Substitutions in a nanobody against the Copine-C C2 domain

The target is the C2 domain of Copine-C from Dictyostelium discoideum: VTGKIEISAEEICQTNHHIFLSAEGIGLDKKDLFSSDPYYKIYKTNPNGEQLLVFQSIVIKSNVNPLWPELHMELEKFNGGDMFRELLIEVYDYDSIGAHDLIGITRTTTDAILRGVIEYPLIN

The starting nanobody, numbered sequentially along its chain, is: QVQLVESGGGLVQPGGRLRLSCAASGFTFSLYSMQWYRQSPGTERELVAAITTLRGKTDYGDSVKGRFTISRDNAKTTVYLEMNSLKPEDTATYYCSAHKEVNQYWGRGTQVTVSS

This is the structural model for those sequences.
Amino acid sequence: VTGKIEISAEEICQTNHHIFLSAEGIGLDKKDLFSSDPYYKIYKTNPNGEQLLVFQSIVIKSNVNPLWPELHMELEKFNGGDMFRELLIEVYDYDSIGAHDLIGITRTTTDAILRGVIEYPLIN
Amino acid sequence: QVQLVESGGGLVQPGGRLRLSCAASGFTFSLYSMQWYRQSPGTERELVAAITTLRGKTDYGDSVKGRFTISRDNAKTTVYLEMNSLKPEDTATYYCSAHKEVNQYWGRGTQVTVSS
């Protein structure tokens, strides 16, 4: 376990369904965060097993407990309209030179993250 | 076609203040979260402030909390950074950034120098 990511989200319906999602890293591995610049990606898993990148956060410097700004997007783009679609969340350490280091991953669904504030262990 | 143009940088004494502006064009401004980053020679670019799209929630780097304020004017397609109580360590090139989903766009930067 290389840290945790805490997620809370809210669905709002006006003309279309939208999701607002807040994420916080908790106790991210200091060694893997030597450059101290974490960001995260969210993929949705298509029915054919391919993973499509749907969101990439901004980078936050110097923080083992980053609080990323809230994301906002149409739910259809986020999960393809399927609340039980697997979402893969990857957390990286940004490096201006070379490949970014993977801190860890977790998997969830839109249904799960909308039920309340949930901490997910990151596995590397 | 996407353009982010920063302005308002300059030389200022310690304890002084500056207001940076970032004029945006070529995209639907209200759908993007906006950020200010800065970079000094020999360092990595760091997040200074961020503001979300619809709810206007703000976040700040620890070293600038309480001194800097980010705001946006969707009608003018402009994001601002009010910088108060400036210190020599705030000397950097300041970059405006726009982010939506998987895309992030950058301006060319404006120089801020804090020196006596």

All structures and outcomes here come from computer prediction, and none has been tested by experiment.

The first candidate makes three substitutions in the binder's CDR2 loop: Leu54Trp, Lys57Thr and Asp59Met. Predicted binding is stronger than for the starting design, and all three are carried forward. Trp54 rests against the target's Phe20 and His72, as leucine did, but offers a broad aromatic face. Thr57 gives up lysine's salt bridge to the target's Glu70 and has no stable contact in this model. Asp59 only grazed the target's Leu67, whereas Met59 lies along Leu67, Trp68 and Pro69, a nonpolar stretch that plausibly suits methionine better than a charged group. Because the substitutions come together, this comparison cannot divide the credit.

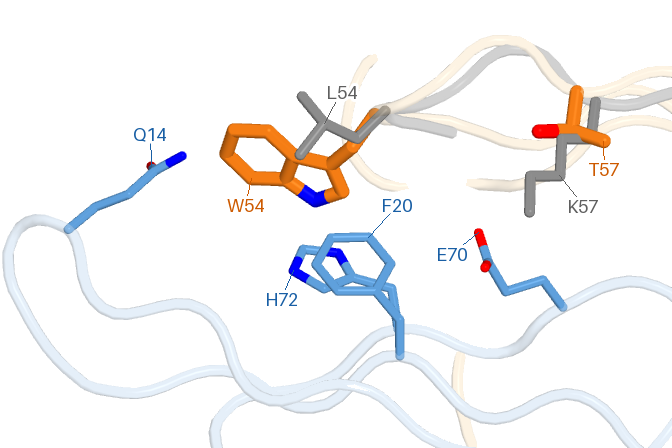
Leu54Trp and Lys57Thr beside the target's Gln14, Phe20, Glu70 and His72, with old side chains in gray, new ones in orange and target residues in blue. Only one of the repeated predictions is pictured each time, with dashes for its possible hydrogen bonds; some don't hold up in repeat predictions, and the text doesn't count them.

The next candidate adds Thr52Val, also in CDR2. Predicted binding is improved, so this becomes the best design so far. Valine has nearly the shape of threonine, with a methyl in place of the hydroxyl, and both only brush the target's Pro69 and Glu70. The differences appear elsewhere: the binder's Trp54 now packs against Glu70 and hydrogen bonds to it, and framework Glu44 gains a hydrogen bond to the target's Ser96. A nonpolar residue at 52 may help the loop settle against the target.

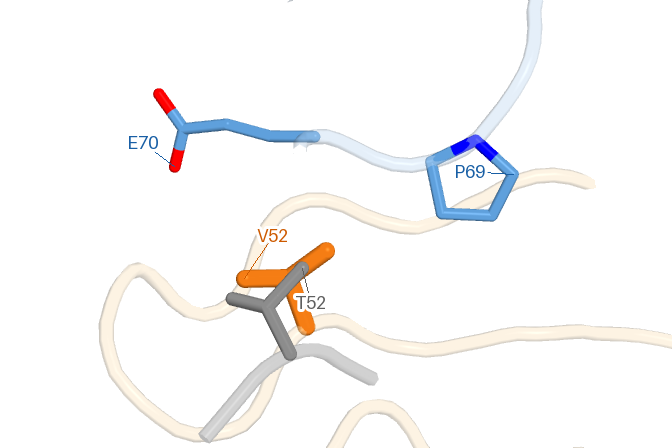
Thr52Val with the target's Pro69 and Glu70.

In CDR3, His99Ala is tried. Predicted binding is much weaker, and histidine stays. The binder's His99 packs against the target's Phe55, Ser57 and Ile58 and hydrogen bonds to the backbone of Gln56. With alanine, no reliable pose is found. A lone methyl group offers neither the ring's surface nor its polar atoms, which suggests that His99 is an anchor.

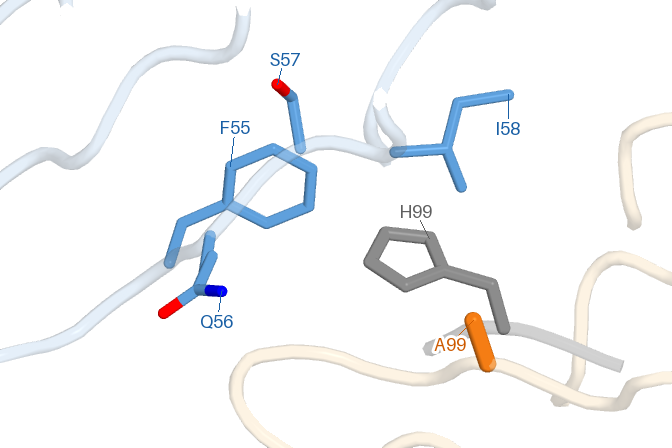
His99Ala with the target's Phe55, Gln56, Ser57 and Ile58.

Another candidate combines Ser33Gly in CDR1 with His99Glu and Val102Leu in CDR3. It is far inferior by the score and is set aside. The binder's Ser33 had no lasting contact, His99 held the target's strand around Phe55, and Val102 lay against the target's Leu53, Val54 and Phe55. The new complex cannot be modelled with confidence. Losing the ring at 99 could be enough, as the alanine result suggests, but a more flexible CDR1 or a bulkier residue at 102 may contribute.

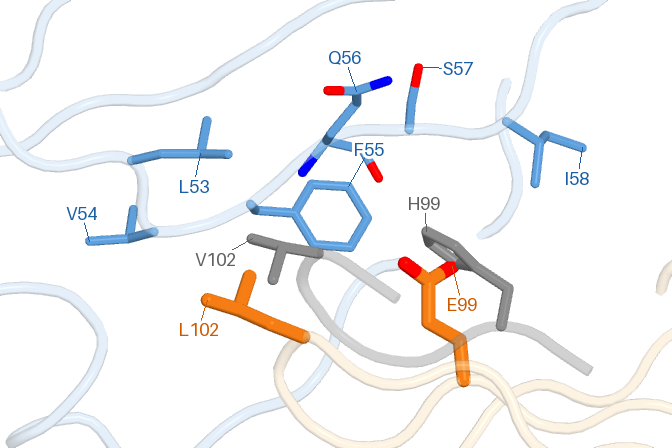
His99Glu and Val102Leu with the target's strand from Leu53 to Ile58.

Back in CDR2, the substitution is Arg55Phe. Predicted binding falls sharply, so arginine is retained. The binder's Arg55 forms salt bridges with the target's Glu10 and Glu70. Phenylalanine packs against the target's Phe20 but cannot pair with either acid, and the neighbouring Trp54 loses its contacts with the target's Glu70 and Leu71. Aromatic packing appears to be a poor exchange for a positive charge here.

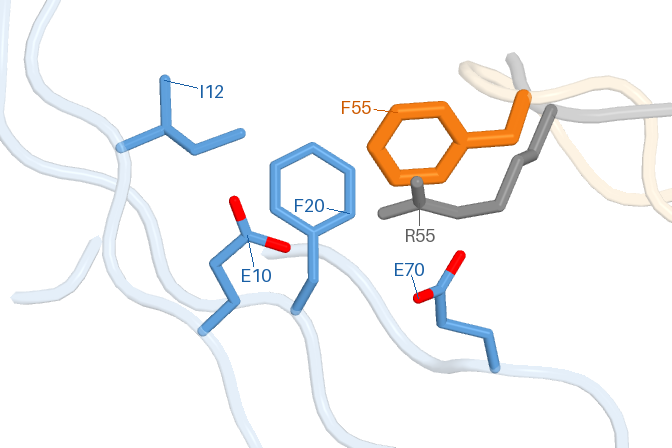
Arg55Phe with the target's Glu10, Ile12, Phe20 and Glu70.

Met59Trp places a large ring at the end of CDR2. Predicted binding is reduced, and Met59 remains. In the best design so far, methionine packs against the target's Ile60 and Pro69. Tryptophan trades that packing for a hydrogen bond to the backbone of the target's Leu67, while framework Glu46 comes away from the target's Lys61. A flexible chain probably follows this surface more closely than a rigid ring can.

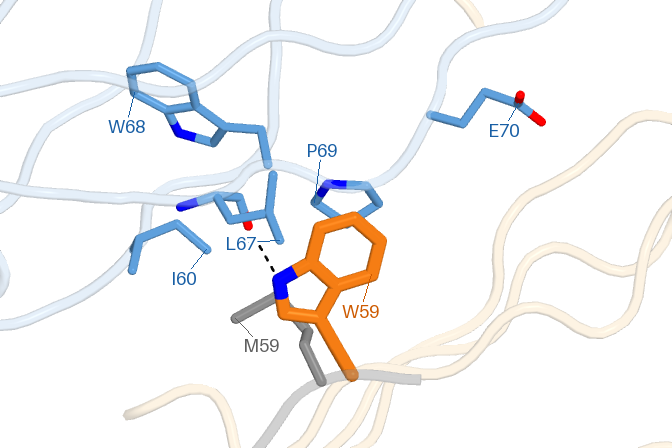
Met59Trp with the target's Ile60, Leu67, Trp68, Pro69 and Glu70.

The following candidate carries His99Phe in CDR3. It is inferior by the score and is not kept. Phenylalanine preserves the packing against the target's Phe55 but loses histidine's contacts with Ser57 and Ile58. Having no polar side-chain atoms, it also forfeits the hydrogen bond to the Gln56 backbone. The binder's Ala50 and Val52 gain some packing, while other contacts lapse. A ring seems sufficient to hold a pose, yet supplies only part of what histidine does.

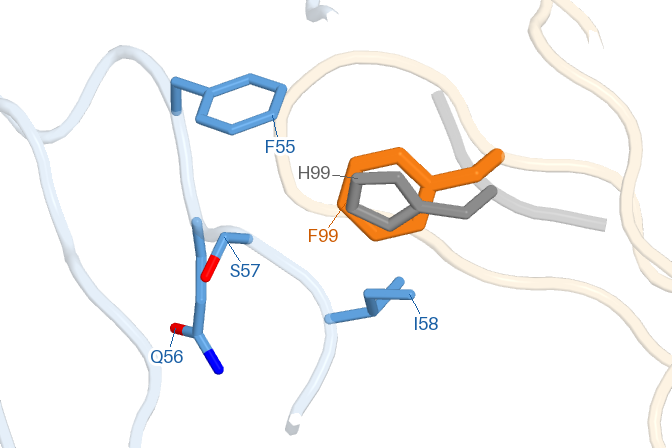
His99Phe with the target's Phe55, Gln56, Ser57 and Ile58.

Trp54Leu restores the starting residue at this CDR2 position. Predicted binding is weaker, so tryptophan stays. The binder's Trp54 touches the target's Phe20, Glu70, Leu71 and His72 and hydrogen bonds to Glu70, whereas leucine reaches only Phe20 and His72. This reversal isolates one substitution from the first candidate and shows that Trp54 helps in the current design, probably because its larger ring covers more of the target.

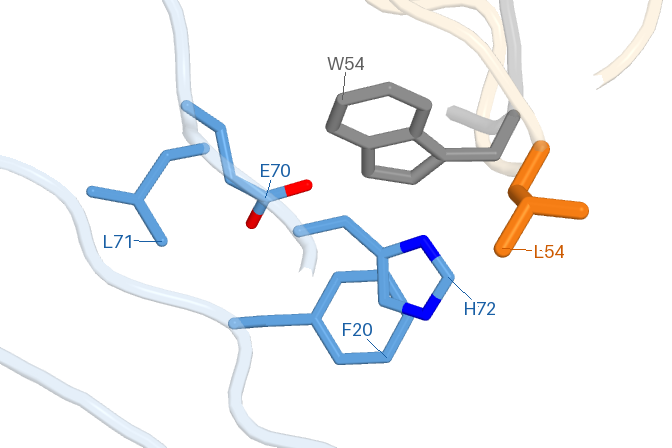
Trp54Leu with the target's Phe20, Glu70, Leu71 and His72.

Next comes Arg55Tyr in CDR2. Predicted binding is greatly reduced, and the candidate is dropped. Arginine's salt bridges to the target's Glu10 and Glu70 give way to a complex with no dependable pose. Tyrosine can donate a hydrogen bond, but a neutral hydroxyl apparently cannot stand in for a charged group between two carboxylates.

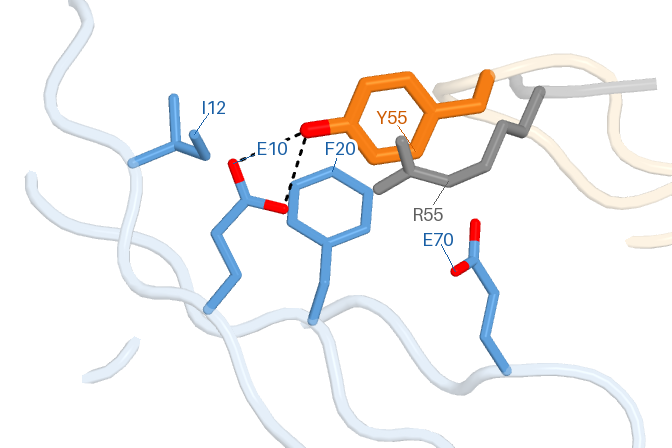
Arg55Tyr with the target's Glu10, Ile12, Phe20 and Glu70.

With His99Tyr in CDR3, predicted binding is essentially unchanged, and the best design so far keeps histidine. Tyrosine packs against the target's Phe55, Gln56 and Ile58 and, like histidine, hydrogen bonds to the Gln56 backbone. Contacts elsewhere are both gained and lost. Read alongside alanine and phenylalanine, this suggests that the position suits an aromatic ring that also carries a hydrogen-bonding group.

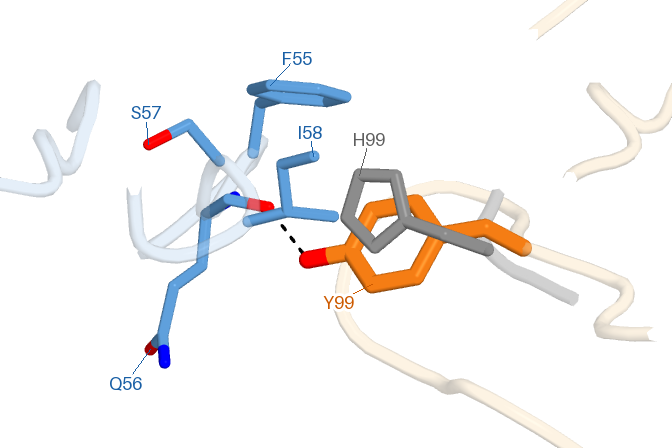
His99Tyr with the target's Phe55, Gln56, Ser57 and Ile58.

Arg55Gly removes a CDR2 side chain altogether. The candidate is far inferior by the score, and Arg55 is kept. Nothing remains at this position to reach the target's Glu10 and Glu70, and the binder has no convincing placement. Glycine may also loosen the loop. Since a tiny residue fares poorly, as the bulky ones do, the missing charge is a likelier common cause than crowding.

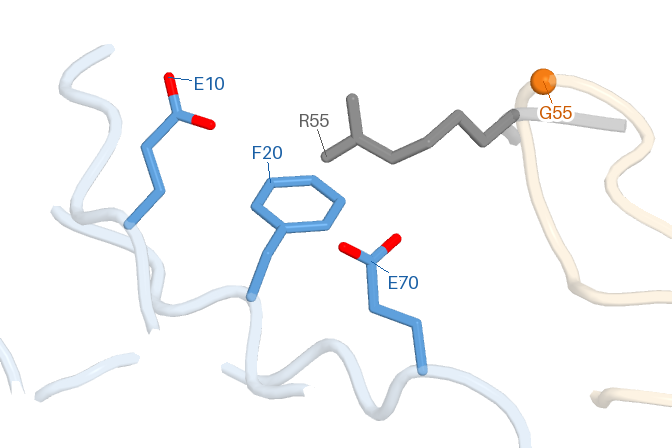
Arg55Gly with the target's Glu10, Phe20 and Glu70.

The next substitution is Thr53Ile in CDR2. Predicted binding is stronger, making this the best design so far. Neither threonine nor isoleucine holds a steady contact with the target, so direct contacts do not explain the result. Nearby, the binder's Ala50 gains packing against the target's Pro69, and Val52 against Phe20 and Glu70. Isoleucine may influence how the loop sits. The hydrogen bond from Trp54 to Glu70 disappears, as does the packing of the binder's Gln35 and Glu46, so these contacts seem dispensable.

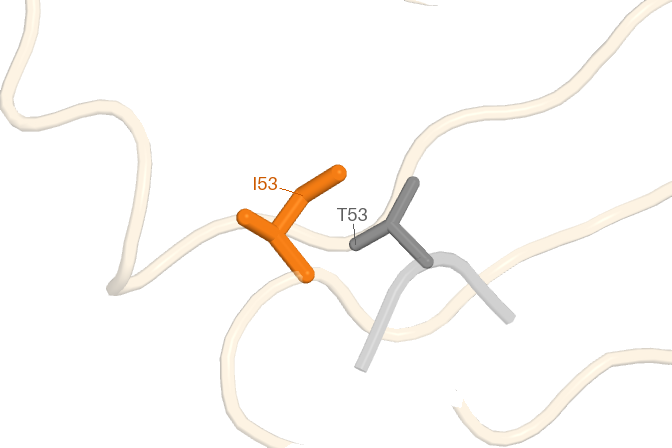
Thr53Ile, with no target residue near enough to be drawn.

A further candidate joins Trp54Leu and Met59Asp in CDR2 with Lys100Tyr in CDR3. Predicted binding is reduced, and none of the three is adopted. Leu54 meets the same target residues as tryptophan, His18, Phe20 and His72, with a smaller surface. Asp59 keeps Pro69 and hydrogen bonds to the Glu70 backbone, but lacks methionine's packing on the target's Leu67 and Trp68. Tyr100 replaces a lysine that sat near the target's like-charged Lys77, and it hydrogen bonds to Glu74 and Lys77. That change looks favorable, but any benefit may be hidden by the two reversals, of which Trp54Leu has already proved costly alone.

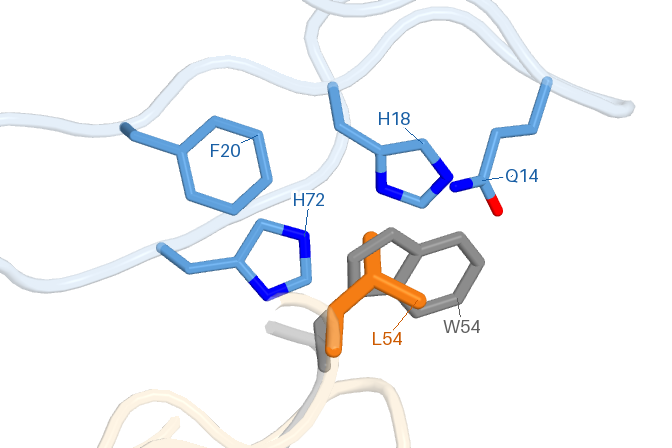
Trp54Leu with the target's Gln14, His18, Phe20 and His72.

Val52Thr and Met59Asp in CDR2 are then combined with His99Asn in CDR3. Predicted binding is far weaker, and the best design so far stands. In that design, the binder's Val52 packs against the target's Phe20, Glu70 and His72, Met59 against Leu67 to Pro69, and His99 against the strand around Phe55. The candidate yields no trustworthy pose. Asparagine can hydrogen bond but has no ring, and the other substitutions put polar groups at packing sites, so any or all could be responsible.

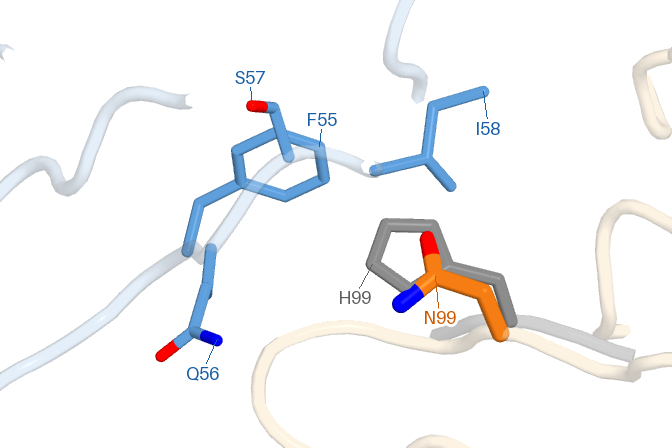
His99Asn with the target's Phe55, Gln56, Ser57 and Ile58.

One candidate alters all three loops, with Leu31Met in CDR1, Ala50Val in CDR2 and Val102Pro in CDR3. Predicted binding drops steeply, and the substitutions are discarded. The binder's Leu31 only skimmed the target, Ala50 sat against the target's Pro69, and Val102 against Leu53 and Phe55. Afterwards the pose is uncertain. Valine may crowd position 50, and proline may distort the backbone beside the binder's Glu101, which pairs with the backbone of the target's Gln56. Neither idea is tested separately.

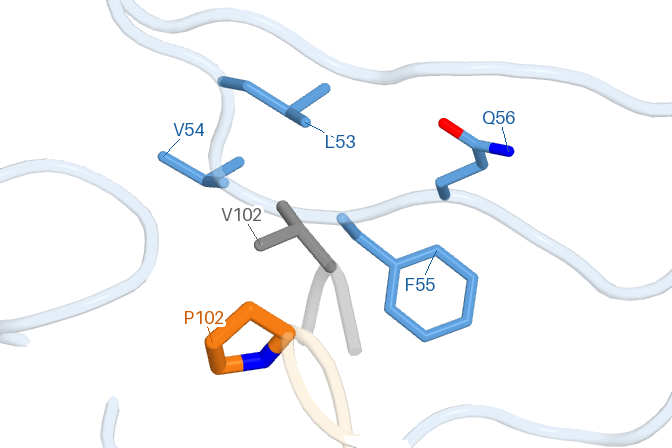
Val102Pro with the target's Leu53, Val54, Phe55 and Gln56.

Val52Ala shortens a side chain in CDR2. The result is far inferior by the score, so valine stays. Where valine touches the target's Phe20, Glu70 and His72, alanine reaches only Glu70. The binder's Trp54 also loses the target's His18, and Arg55 loses its packing on Ile12 and Phe20. Together with the threonine comparison, this suggests that position 52 needs both bulk and nonpolar character to support its neighbours.

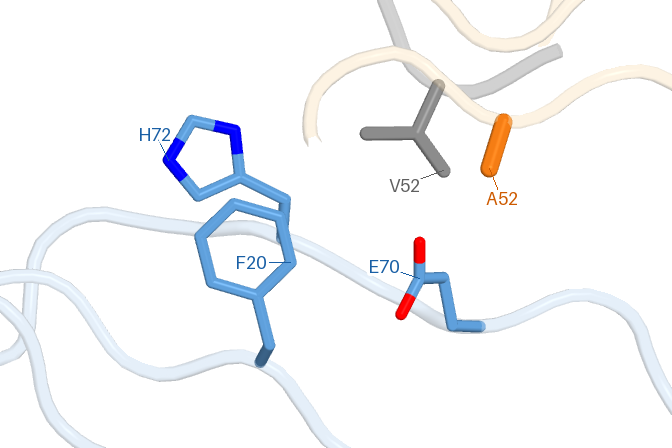
Val52Ala with the target's Phe20, Glu70 and His72.

Arg55Glu reverses a charge in CDR2. Predicted binding is much weaker, and arginine is kept. The salt bridges to the target's Glu10 and Glu70 vanish, along with packing on Ile12 and Phe20, and the new glutamate lies near the like-charged Glu70. The binder's Ala50 and Val52 also lose packing, and Glu44 loses its salt bridge to the target's Lys61. Repulsion probably compounds the loss of attraction.

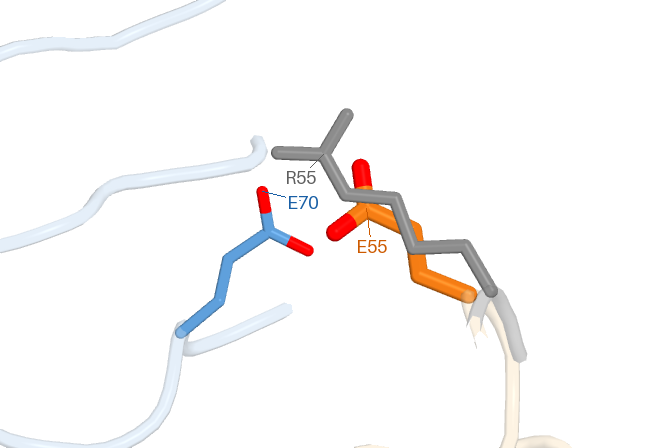
Arg55Glu with the target's Glu70, the earlier binder being superimposed on the new pose.

The best design overall carries Thr52Val, Thr53Ile, Leu54Trp, Lys57Thr and Asp59Met, all in CDR2. Its predicted binding is much stronger than that of the starting nanobody, and its interface is modelled with confidence. Its sequence is: QVQLVESGGGLVQPGGRLRLSCAASGFTFSLYSMQWYRQSPGTERELVAAIVIWRGTTMYGDSVKGRFTISRDNAKTTVYLEMNSLKPEDTATYYCSAHKEVNQYWGRGTQVTVSS

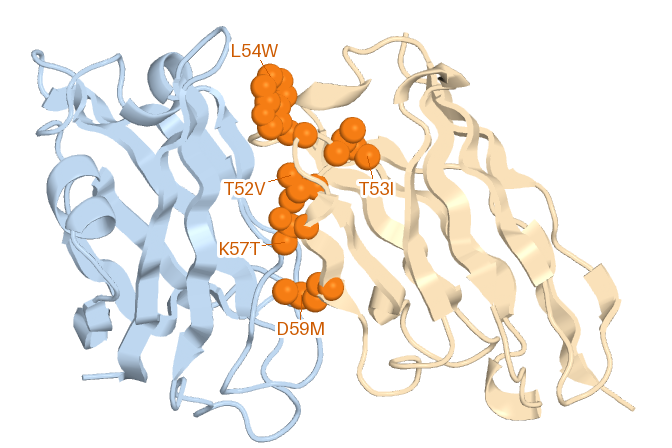
The whole final complex, with the target in pale blue, the binder in pale orange and side chains that differ from the start as orange spheres.

For CDR2, the predictions favor arginine at binder position 55, bridging the target's Glu10 and Glu70. Around it they favor close nonpolar packing: valine at 52 and tryptophan at 54 against the target's Phe20 and His72, and flexible methionine at 59 along Leu67, Trp68 and Pro69. Isoleucine is preferred to threonine at 53, apparently for indirect reasons. Thr57 hydrogen bonds to the target's Glu70 in the final model, though its own contribution is never isolated.

For CDR3, they favor a ring that can hydrogen bond at position 99, either histidine or tyrosine, facing the target's Phe55 and the Gln56 backbone. The binder's Glu101 pairs with that backbone and forms a salt bridge with the target's Lys77, while Val102 packs against Leu53 and Phe55, although neither is varied alone. The changes the predictions most disfavor are a neutral or acidic residue at 55, loss of the ring at 99 and shrinking 52 to alanine. Leucine at 54, tryptophan at 59 and phenylalanine at 99 carry smaller but clear predicted costs.